Interviewer: The target is the PACRG protein from Clupeocephala.

Target sequence: SCAIQVGGFLQLCGRLLQVDIEKLDYYHYLPLFFDGLCETEHPYEFFARQGIHDMLEHGGSKILPTVPQLIIPIKNALNTRNRQVICTTLKVLQHLVVSGEMVGEALVPYYRQILPILNIFKNINNPS

Starting binder: PPSEEARELLAEMESSDDPEELAERLAALLQYYYGAPRELFEEFSEESRRRVERIVRRLKERRR

Predicted starting complex, target first:
């Protein structure tokens, strides 16, 4: 589940503040940040959103090879039945799609795994 | 590479807190820019599919 990676994610956030984003190993770190999408409490929720935003803004061609590793974290976040997590994940997906050349096309084989989940959210987006 | 229209769509999505609206706009982006076939969205309601089509049409009309 999403919680299993929290300790490693927090340690990573601390290291990210001390390390140049351009020097990060995106293949290892971008999926770890995506594991943080299911977090709902400060500061983890903020660090996941901000870290992903920064890596997608600065990643360039390094983003494309990571795409297959991002699918499971995205599916897990969309299955949380949490409105905030779902909205954040959808905004991240939007950013991911436009973050680099061919990234949207690389997602095509996986859309069937991701997009049908969105209909389920209609039943849980109104708890009261 | 994203056009100005795609960036405007992104800005609109940043202000939304409605997961249905976000999913519909993402679907439109994928169809317009990345060739996602409509069959991937068969599980969306008829109303949602209509809204996605309107967004895609808007994107096509703003290609200037």
């Amino acid at each position: 589940s999403c919680a299993i990676q929290v300790g490693g994610f927090l340690q990573l956030c601390g290291r990210l503040l001390q390390v140049d984003i351009e020097k990060l190993d995106y293949y290892h770190y971008l999926p770890l940040f995506f594991d943080g999408l299911c977090e709902t409490e400060h500061p983890y929720e903020f660090f996941a959103r901000q870290g992903i935003h920064d890596m997608l803004e600065h990643g360039g061609s390094k983003i494309l090879p990571t795409v297959p590793q991002l699918i499971i974290p995205i599916k897990n976040a969309l299955n949380t039945r949490n409105r905030q997590v779902i909205c954040t994940t959808l905004k991240v997906l939007q950013h991911l799609v436009v973050s680099g050349e061919m990234v949207g096309e690389a997602l095509v084989p996986y859309y069937r795994q991701i997009l049908p989940i969105l209909n389920i959210f209609k039943n849980i987006n109104n708890p009261s | 590479p994203p056009s100005e229209e795609a960036r405007e769509l992104l800005a609109e999505m940043e202000s939304s807190d409605d997961p249905e609206e976000l999913a519909e706009r993402l679907a439109a982006l994928l169809q317009y820019y990345y060739g996602a076939p409509r069959e991937l969205f068969e599980e969306f309601s008829e109303e949602s599919r209509r809204r996605v089509e309107r967004i895609v049409r808007r994107l096509k009309e703003r290609r200037r």

Designer: Every structure and binding outcome here is computed, not measured.

Interviewer: The first step changes binder Glu20 to Arg, Leu40 to Asn and Ser45 to Arg. Glu20 forms a salt bridge and Ser45 a hydrogen bond with target Lys122, while Leu40 rests against target Tyr111 and Arg112. Does this qualify as an improvement?

Designer: It doesn't; predicted binding falls sharply, and the starting design remains the incumbent. The variant has no reliable bound position. Two arginines may repel Lys122, and Asn40 gives up hydrophobic surface, but their effects can't be separated.

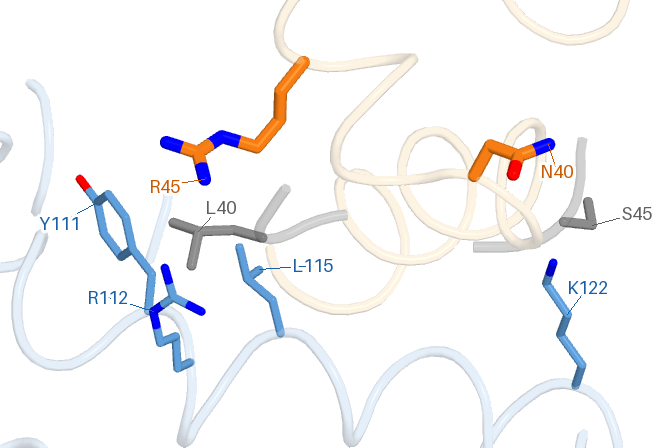
Ser45 to Arg and Leu40 to Asn, overlaid on the earlier pose, with old side chains gray, new ones orange, and target Tyr111, Arg112, Leu115 and Lys122 blue. In every panel, a dashed line is a polar contact in that particular model; the text counts only contacts that most of the models share.

Interviewer: Binder Arg25, in helix 2, has no lasting target contact. Is Arg25 to Gln likely to hurt?

Designer: No, it should help greatly, and it becomes the incumbent. Gln25 hydrogen bonds to target Gln94. That pairing of neutral amides plausibly outweighs the packing lost at binder Pro2, Met13 and Leu29.

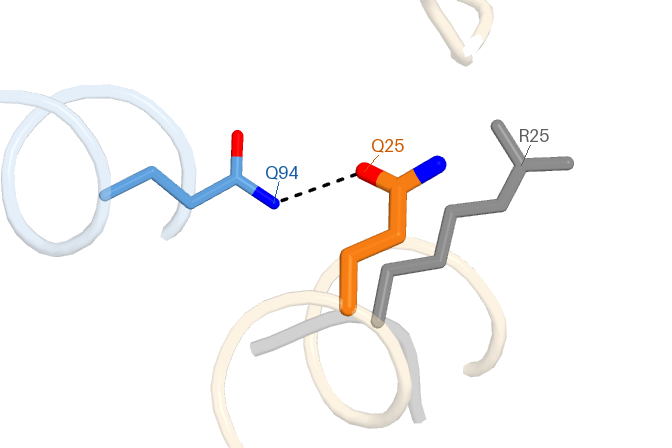
Arg25 to Gln, with target Gln94.

Interviewer: Binder Ala36 sits in a loop against target Val108. Tighter or looser after Ala36 to Leu?

Designer: Tighter in the prediction, so it carries forward. Leu36 has no stable target contact in this model. Elsewhere, binder Leu10 gains target His95 while binder Tyr34 loses target Val97, so the contacts offer no clear explanation.

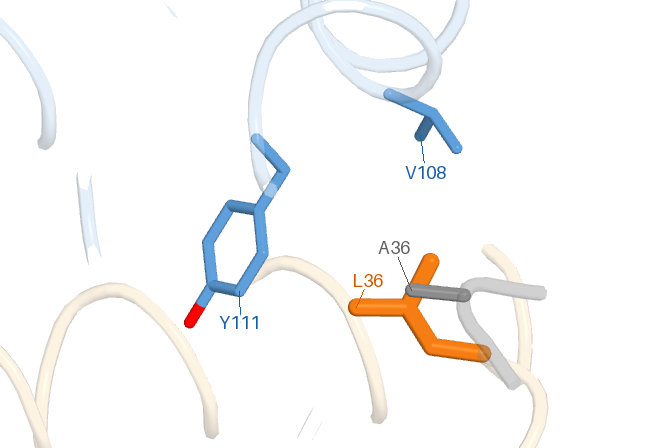
Ala36 to Leu, with target Val108 and Tyr111.

Interviewer: Binder Leu30, in helix 2, nestles against target Val97, Gly104 and Tyr111. Does Leu30 to Gly damage the interface?

Designer: Yes, predicted binding suffers badly, and the incumbent stays. Gly30 keeps none of those contacts. Removing the side chain probably leaves a cavity, and glycine may also destabilize the helix.

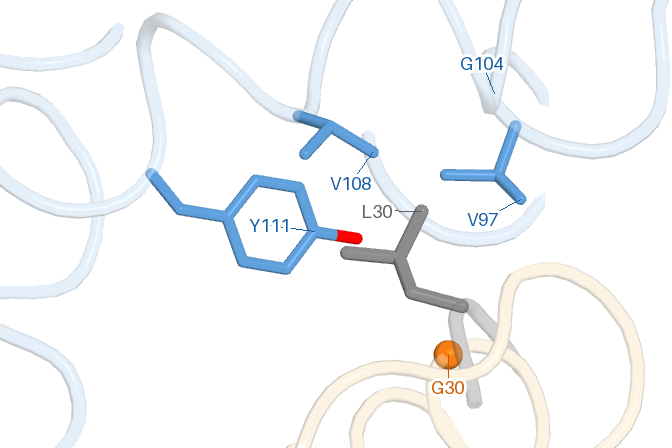
Leu30 to Gly, with target Val97, Gly104, Val108 and Tyr111.

Interviewer: Binder Pro2, at the start of helix 1, touches target Glu57, Val98 and Ser99. Does Pro2 to Lys leave binding unchanged?

Designer: No, computed binding goes down, so proline stays. Lys2 finds no consistent partner. The compact, rigid ring may settle against this patch more readily than a flexible, charged chain.

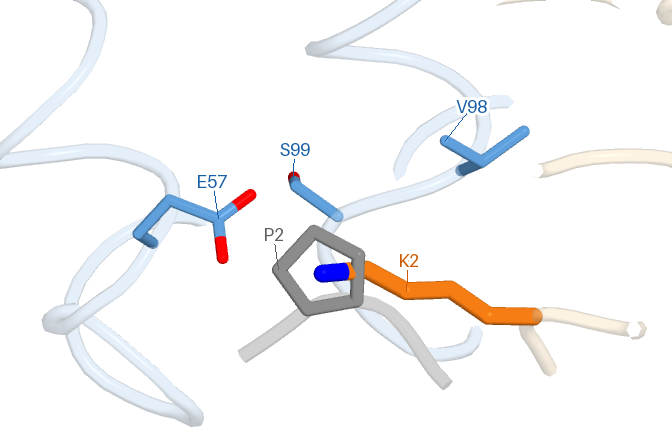
Pro2 to Lys, with the old binder overlaid on the new pose near target Glu57, Val98 and Ser99.

Interviewer: Binder Tyr34, in helix 2, lies against target Gly104. Tell me if Tyr34 to Asn compromises binding.

Designer: No, predicted binding is about the same, and the incumbent stands. Asn34 touches target Gly104 and Glu105, which suggests a smaller polar group can stand in for the ring.

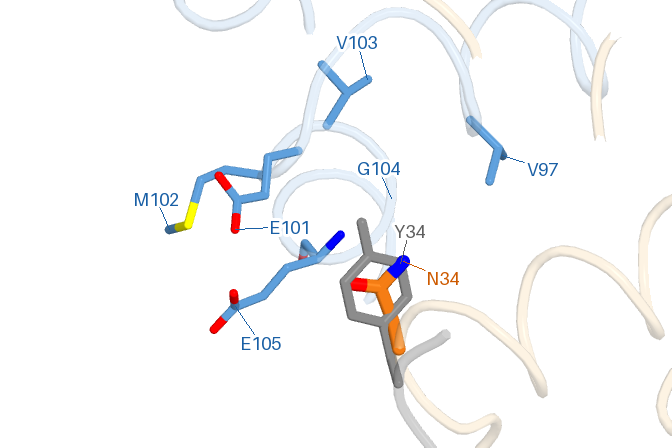
Tyr34 to Asn, with target residues including Val97, Gly104 and Glu105.

Interviewer: Next come binder Ser16 to Gln, Leu40 to Tyr and Phe44 to Asn. Loop residue Ser16 has a backbone hydrogen bond with target Lys91, Leu40 in helix 3 now grazes target Arg112, and loop residue Phe44 has no persistent contact. Does this set qualify as a gain?

Designer: It doesn't; modelled binding drops, and the set is discarded. Gln16 keeps the backbone bond, Tyr40 meets target Leu115 and Leu118, and Asn44 brushes target Lys122. These contacts don't explain the loss, and no single substitution can be blamed.

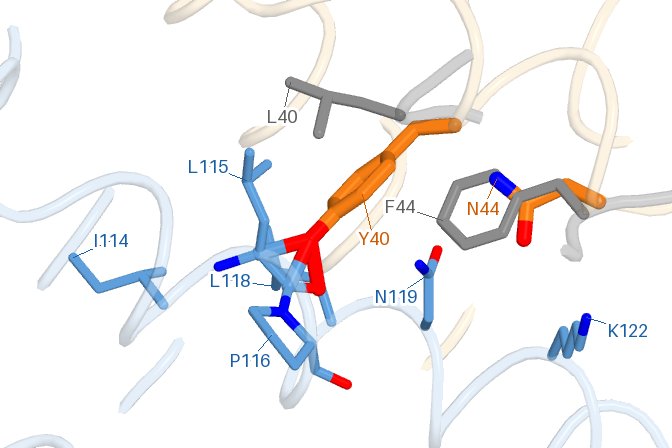
Leu40 to Tyr and Phe44 to Asn, with the old binder overlaid on the new pose near target Leu115, Leu118 and Lys122.

Interviewer: Back to binder Leu30, against target Val97, Gly104 and Tyr111. Is Leu30 to Gln likely to hurt the interaction?

Designer: No, it is predicted to help, and it joins the incumbent. Gln30 still fits against Gly104 and Tyr111, and hydrogen bonds to both, using the backbone of Gly104. Binder Tyr34 also gains a bond to the backbone of target Met102. Glutamine seems to fill the space that glycine leaves empty while satisfying polar groups that leucine cannot.

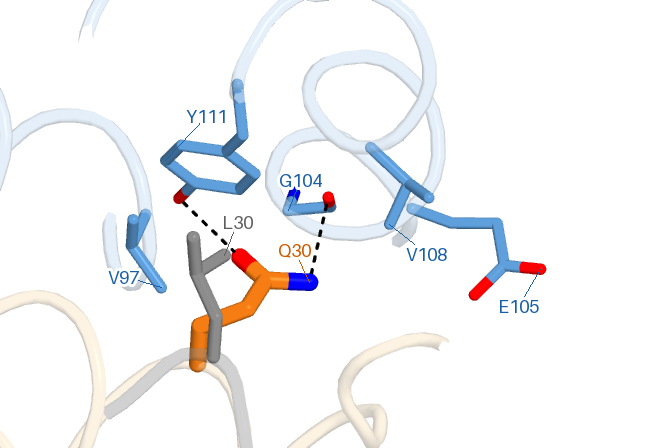
Leu30 to Gln, with target residues including Val97, Gly104 and Tyr111.

Interviewer: Now take binder Tyr33 to Phe, Leu40 to Val and Arg57 to Glu. Tyr33 in helix 2 touches target Val98, Leu40 now meets target Tyr111 and Phe121, and Arg57 in helix 4 has no regular target partner. Tighter or looser?

Designer: Neither, really, by the prediction, so the incumbent holds. Phe33 keeps the Val98 contact, Val40 lies against target Arg112, and Glu57 stays unengaged. The conservative swaps may be tolerated, or opposing effects may cancel.

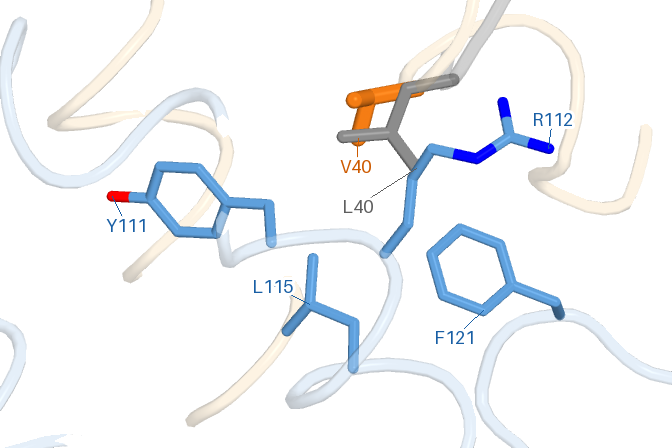
Leu40 to Val, with target Tyr111, Arg112, Leu115 and Phe121.

Interviewer: From the same incumbent, Tyr33 to Phe and Leu40 to Val come with binder Leu9 to Ala, a helix 1 position with no lasting target contact. Does that damage the interface?

Designer: No, binding is expected to benefit, and all three carry forward. Val40 sits against target Tyr111, Arg112 and Leu115, and binder Glu43 gains a backbone hydrogen bond with target Asn119. Neither Ala9 nor Phe33 holds a target contact. Helix 3 may seat better, but this variant differs from the previous step at both 9 and 57, so the credit belongs to the combination.

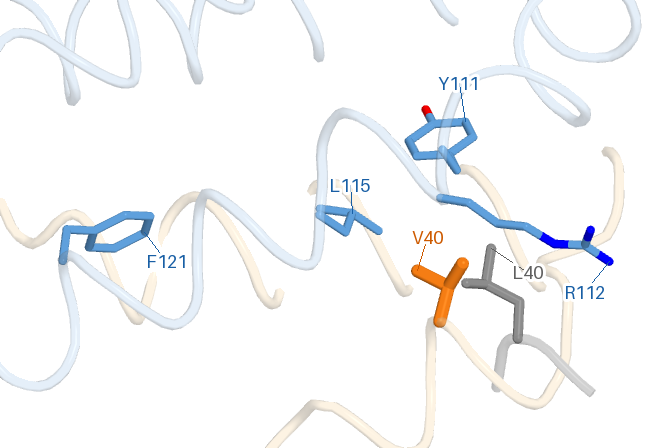
Leu40 to Val, shown among target Tyr111, Arg112, Leu115 and Phe121.

Interviewer: Binder Asp17, in a loop, only skims target Arg83, Cys87 and Lys91. Does Asp17 to Glu leave binding unchanged?

Designer: Yes, essentially unchanged in the model, so Asp17 stays. Glu17 makes a salt bridge with Lys91 and a backbone hydrogen bond with Arg83. The cost of shedding water and ordering a longer side chain may offset them.

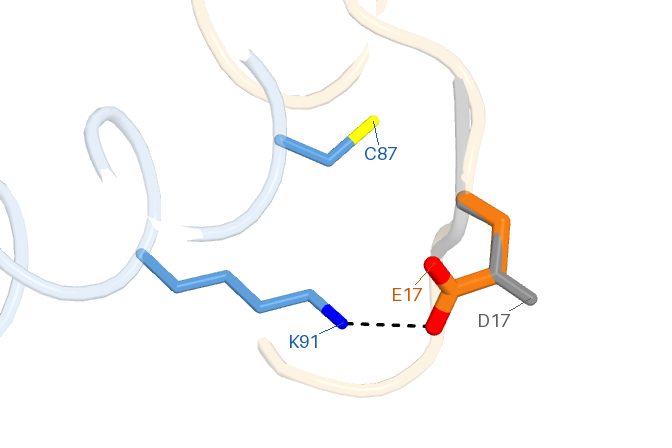
Asp17 to Glu, with target Cys87 and Lys91.

Interviewer: Its loop neighbor Ser16 now lightly touches target Lys91. Tell me if Ser16 to Asp compromises binding.

Designer: Yes, predicted binding is severely compromised, and serine stays. Asp16 still only grazes Lys91, with no salt bridge, and the binder shifts on the target. Another acid beside binder Asp17 and Asp18 might distort the loop, though the contacts don't establish that.

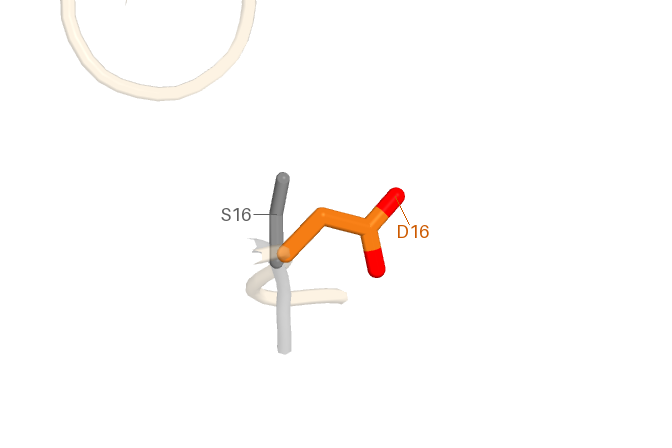
Ser16 to Asp, with no target residue near enough to be drawn.

Interviewer: Binder Glu39, in helix 3, forms a salt bridge with target Arg112. Does Glu39 to Lys qualify as an improvement?

Designer: It doesn't; predicted binding is flat, and the incumbent remains. Lys39 puts a positive charge near Arg112 with little apparent penalty, perhaps because water screens the pair and the original bridge contributes little.

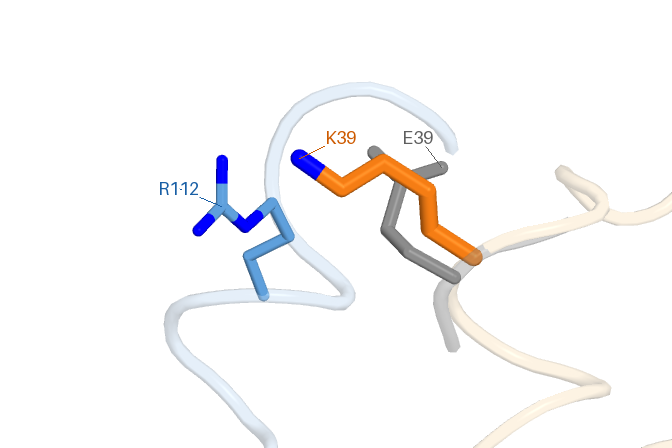
Glu39 to Lys, with target Arg112.

Interviewer: Binder Arg7, in helix 1, has no firm contact with the target. Is Arg7 to Ser likely to hurt?

Designer: No, the modelled interaction stays about the same, and Arg7 is retained. Ser7 is equally unengaged. The backbone bond between binder Glu43 and target Asn119 disappears, which suggests it is dispensable.

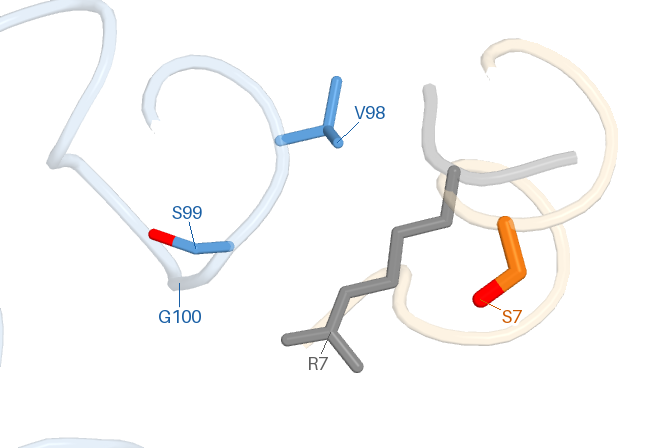
Arg7 to Ser, with target Val98, Ser99 and Gly100.

Interviewer: In the same helix, binder Ala6 rests on target Val98. Tighter or looser after Ala6 to Val?

Designer: Much looser, as computed, so alanine stays. Val6 makes only glancing contact with Val98. Farther away, binder Tyr34 and Leu36 lose the contacts they have in the incumbent with target Val97 and Tyr111, respectively. The branched side chain may fit poorly and nudge the binder out of register.

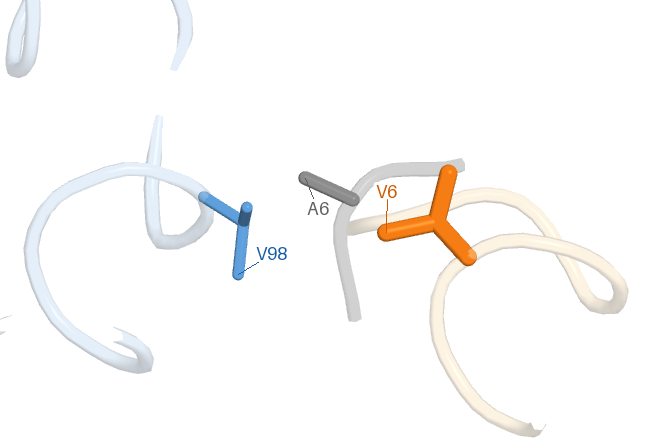
Ala6 to Val, with the old binder overlaid on the new pose beside target Val98.

Interviewer: Binder Leu26, in helix 2, presses against target Leu93 and Gln94. Does Leu26 to Ser damage the interface?

Designer: Yes, binding is expected to suffer heavily, and leucine stays. The model cannot place the variant with confidence. A small polar serine probably fails to replace a central hydrophobic anchor.

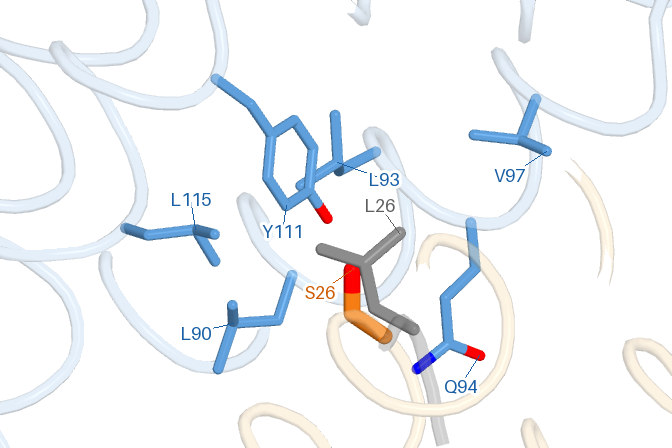
Leu26 to Ser, with target residues including Leu90, Leu93, Gln94 and Val97.

Interviewer: Consider binder Arg7 to Lys, Ala23 to Lys and Leu36 to Ile. Arg7 lacks a stable target partner, Ala23 in helix 2 touches target Leu90, and Leu36 lies on target Tyr111. Is binding unchanged?

Designer: No, predicted binding drops steeply, and none is kept. There is no trustworthy pose to inspect. A long, charged Lys23 facing hydrophobic Leu90 is a plausible cause, but this step doesn't isolate it.

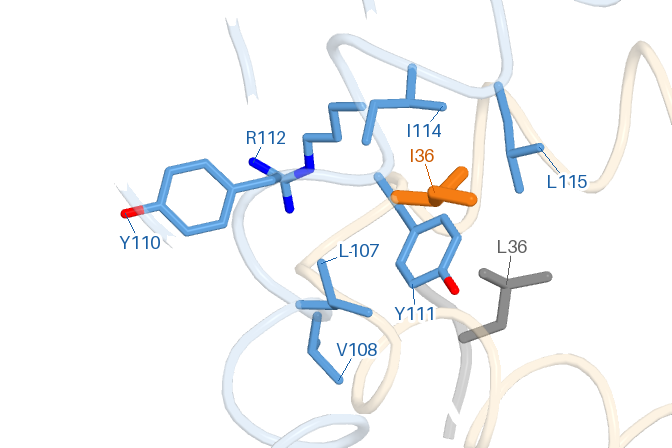
Leu36 to Ile, overlaid on the earlier pose, with target residues including Val108, Tyr111 and Arg112.

Interviewer: Binder Gln30 fits against target Gly104 and Tyr111 and hydrogen bonds to both. Tell me if Gln30 to Ala compromises binding.

Designer: Yes, the predicted loss is large, so glutamine stays. Ala30 touches only Tyr111 and makes neither bond, and binder Val40 loses target Leu115. Together with the glycine and leucine results, this suggests the site needs reach, with hydrogen bonding as an added benefit.

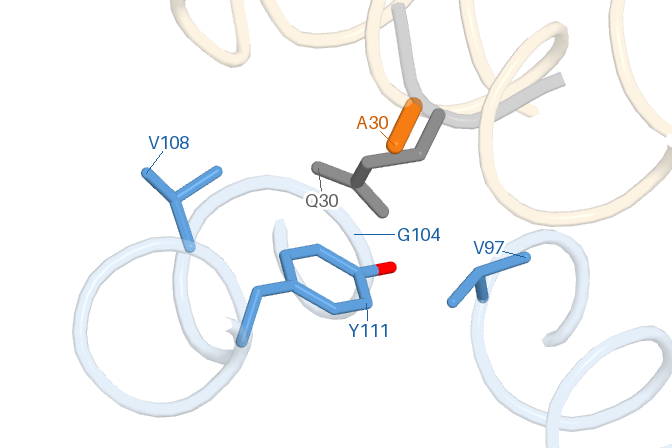
Gln30 to Ala, with target Val97, Gly104, Val108 and Tyr111.

Interviewer: Which design comes out best overall?

Designer: The incumbent carrying Leu9 to Ala, Arg25 to Gln, Leu30 to Gln, Tyr33 to Phe, Ala36 to Leu and Leu40 to Val. It is predicted to bind far better than the start, with a confidently modelled interface.

Final binder: PPSEEAREALAEMESSDDPEELAEQLAALQQYFYGLPREVFEEFSEESRRRVERIVRRLKERRR

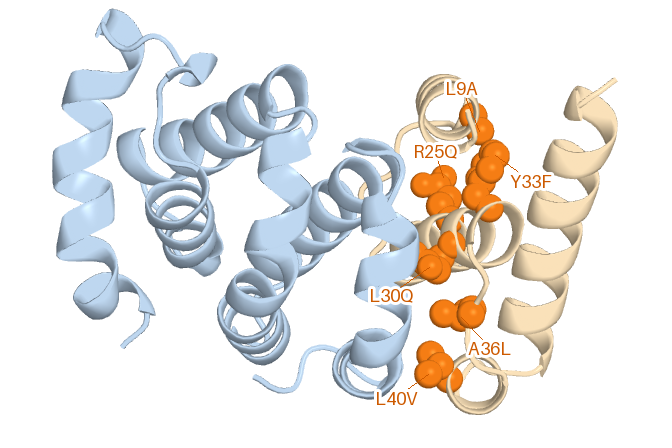
The whole final complex, with the target pale blue, the binder pale orange and the side chains that differ from the start as orange spheres.

Interviewer: What does this target want from a binder?

Designer: The predictions favor an interface carried by binder helix 2. It has leucine at 26 against target Leu93 and Gln94, glutamine at 25 bonding to that same Gln94, and glutamine at 30 reaching target Gly104 and Tyr111. Binder Pro19, Leu22 and Ala23 cover the patch around target Cys87 and Leu90, though none is varied alone. On the binder's flanks, the models prefer a small alanine at 6 against target Val98, proline at 2 and leucine at 36. Valine at 40 is supported only in combination.

They argue against very small side chains at binder positions 26 and 30, valine at 6, lysine at 2 and aspartate at 16. Positive charges at 20, 23 and 45 are suspect, but appear only in grouped substitutions. Making a salt bridge at 17 or breaking one at 39 changes predicted binding little, so close fit and well-placed neutral hydrogen bonds look like the better priorities.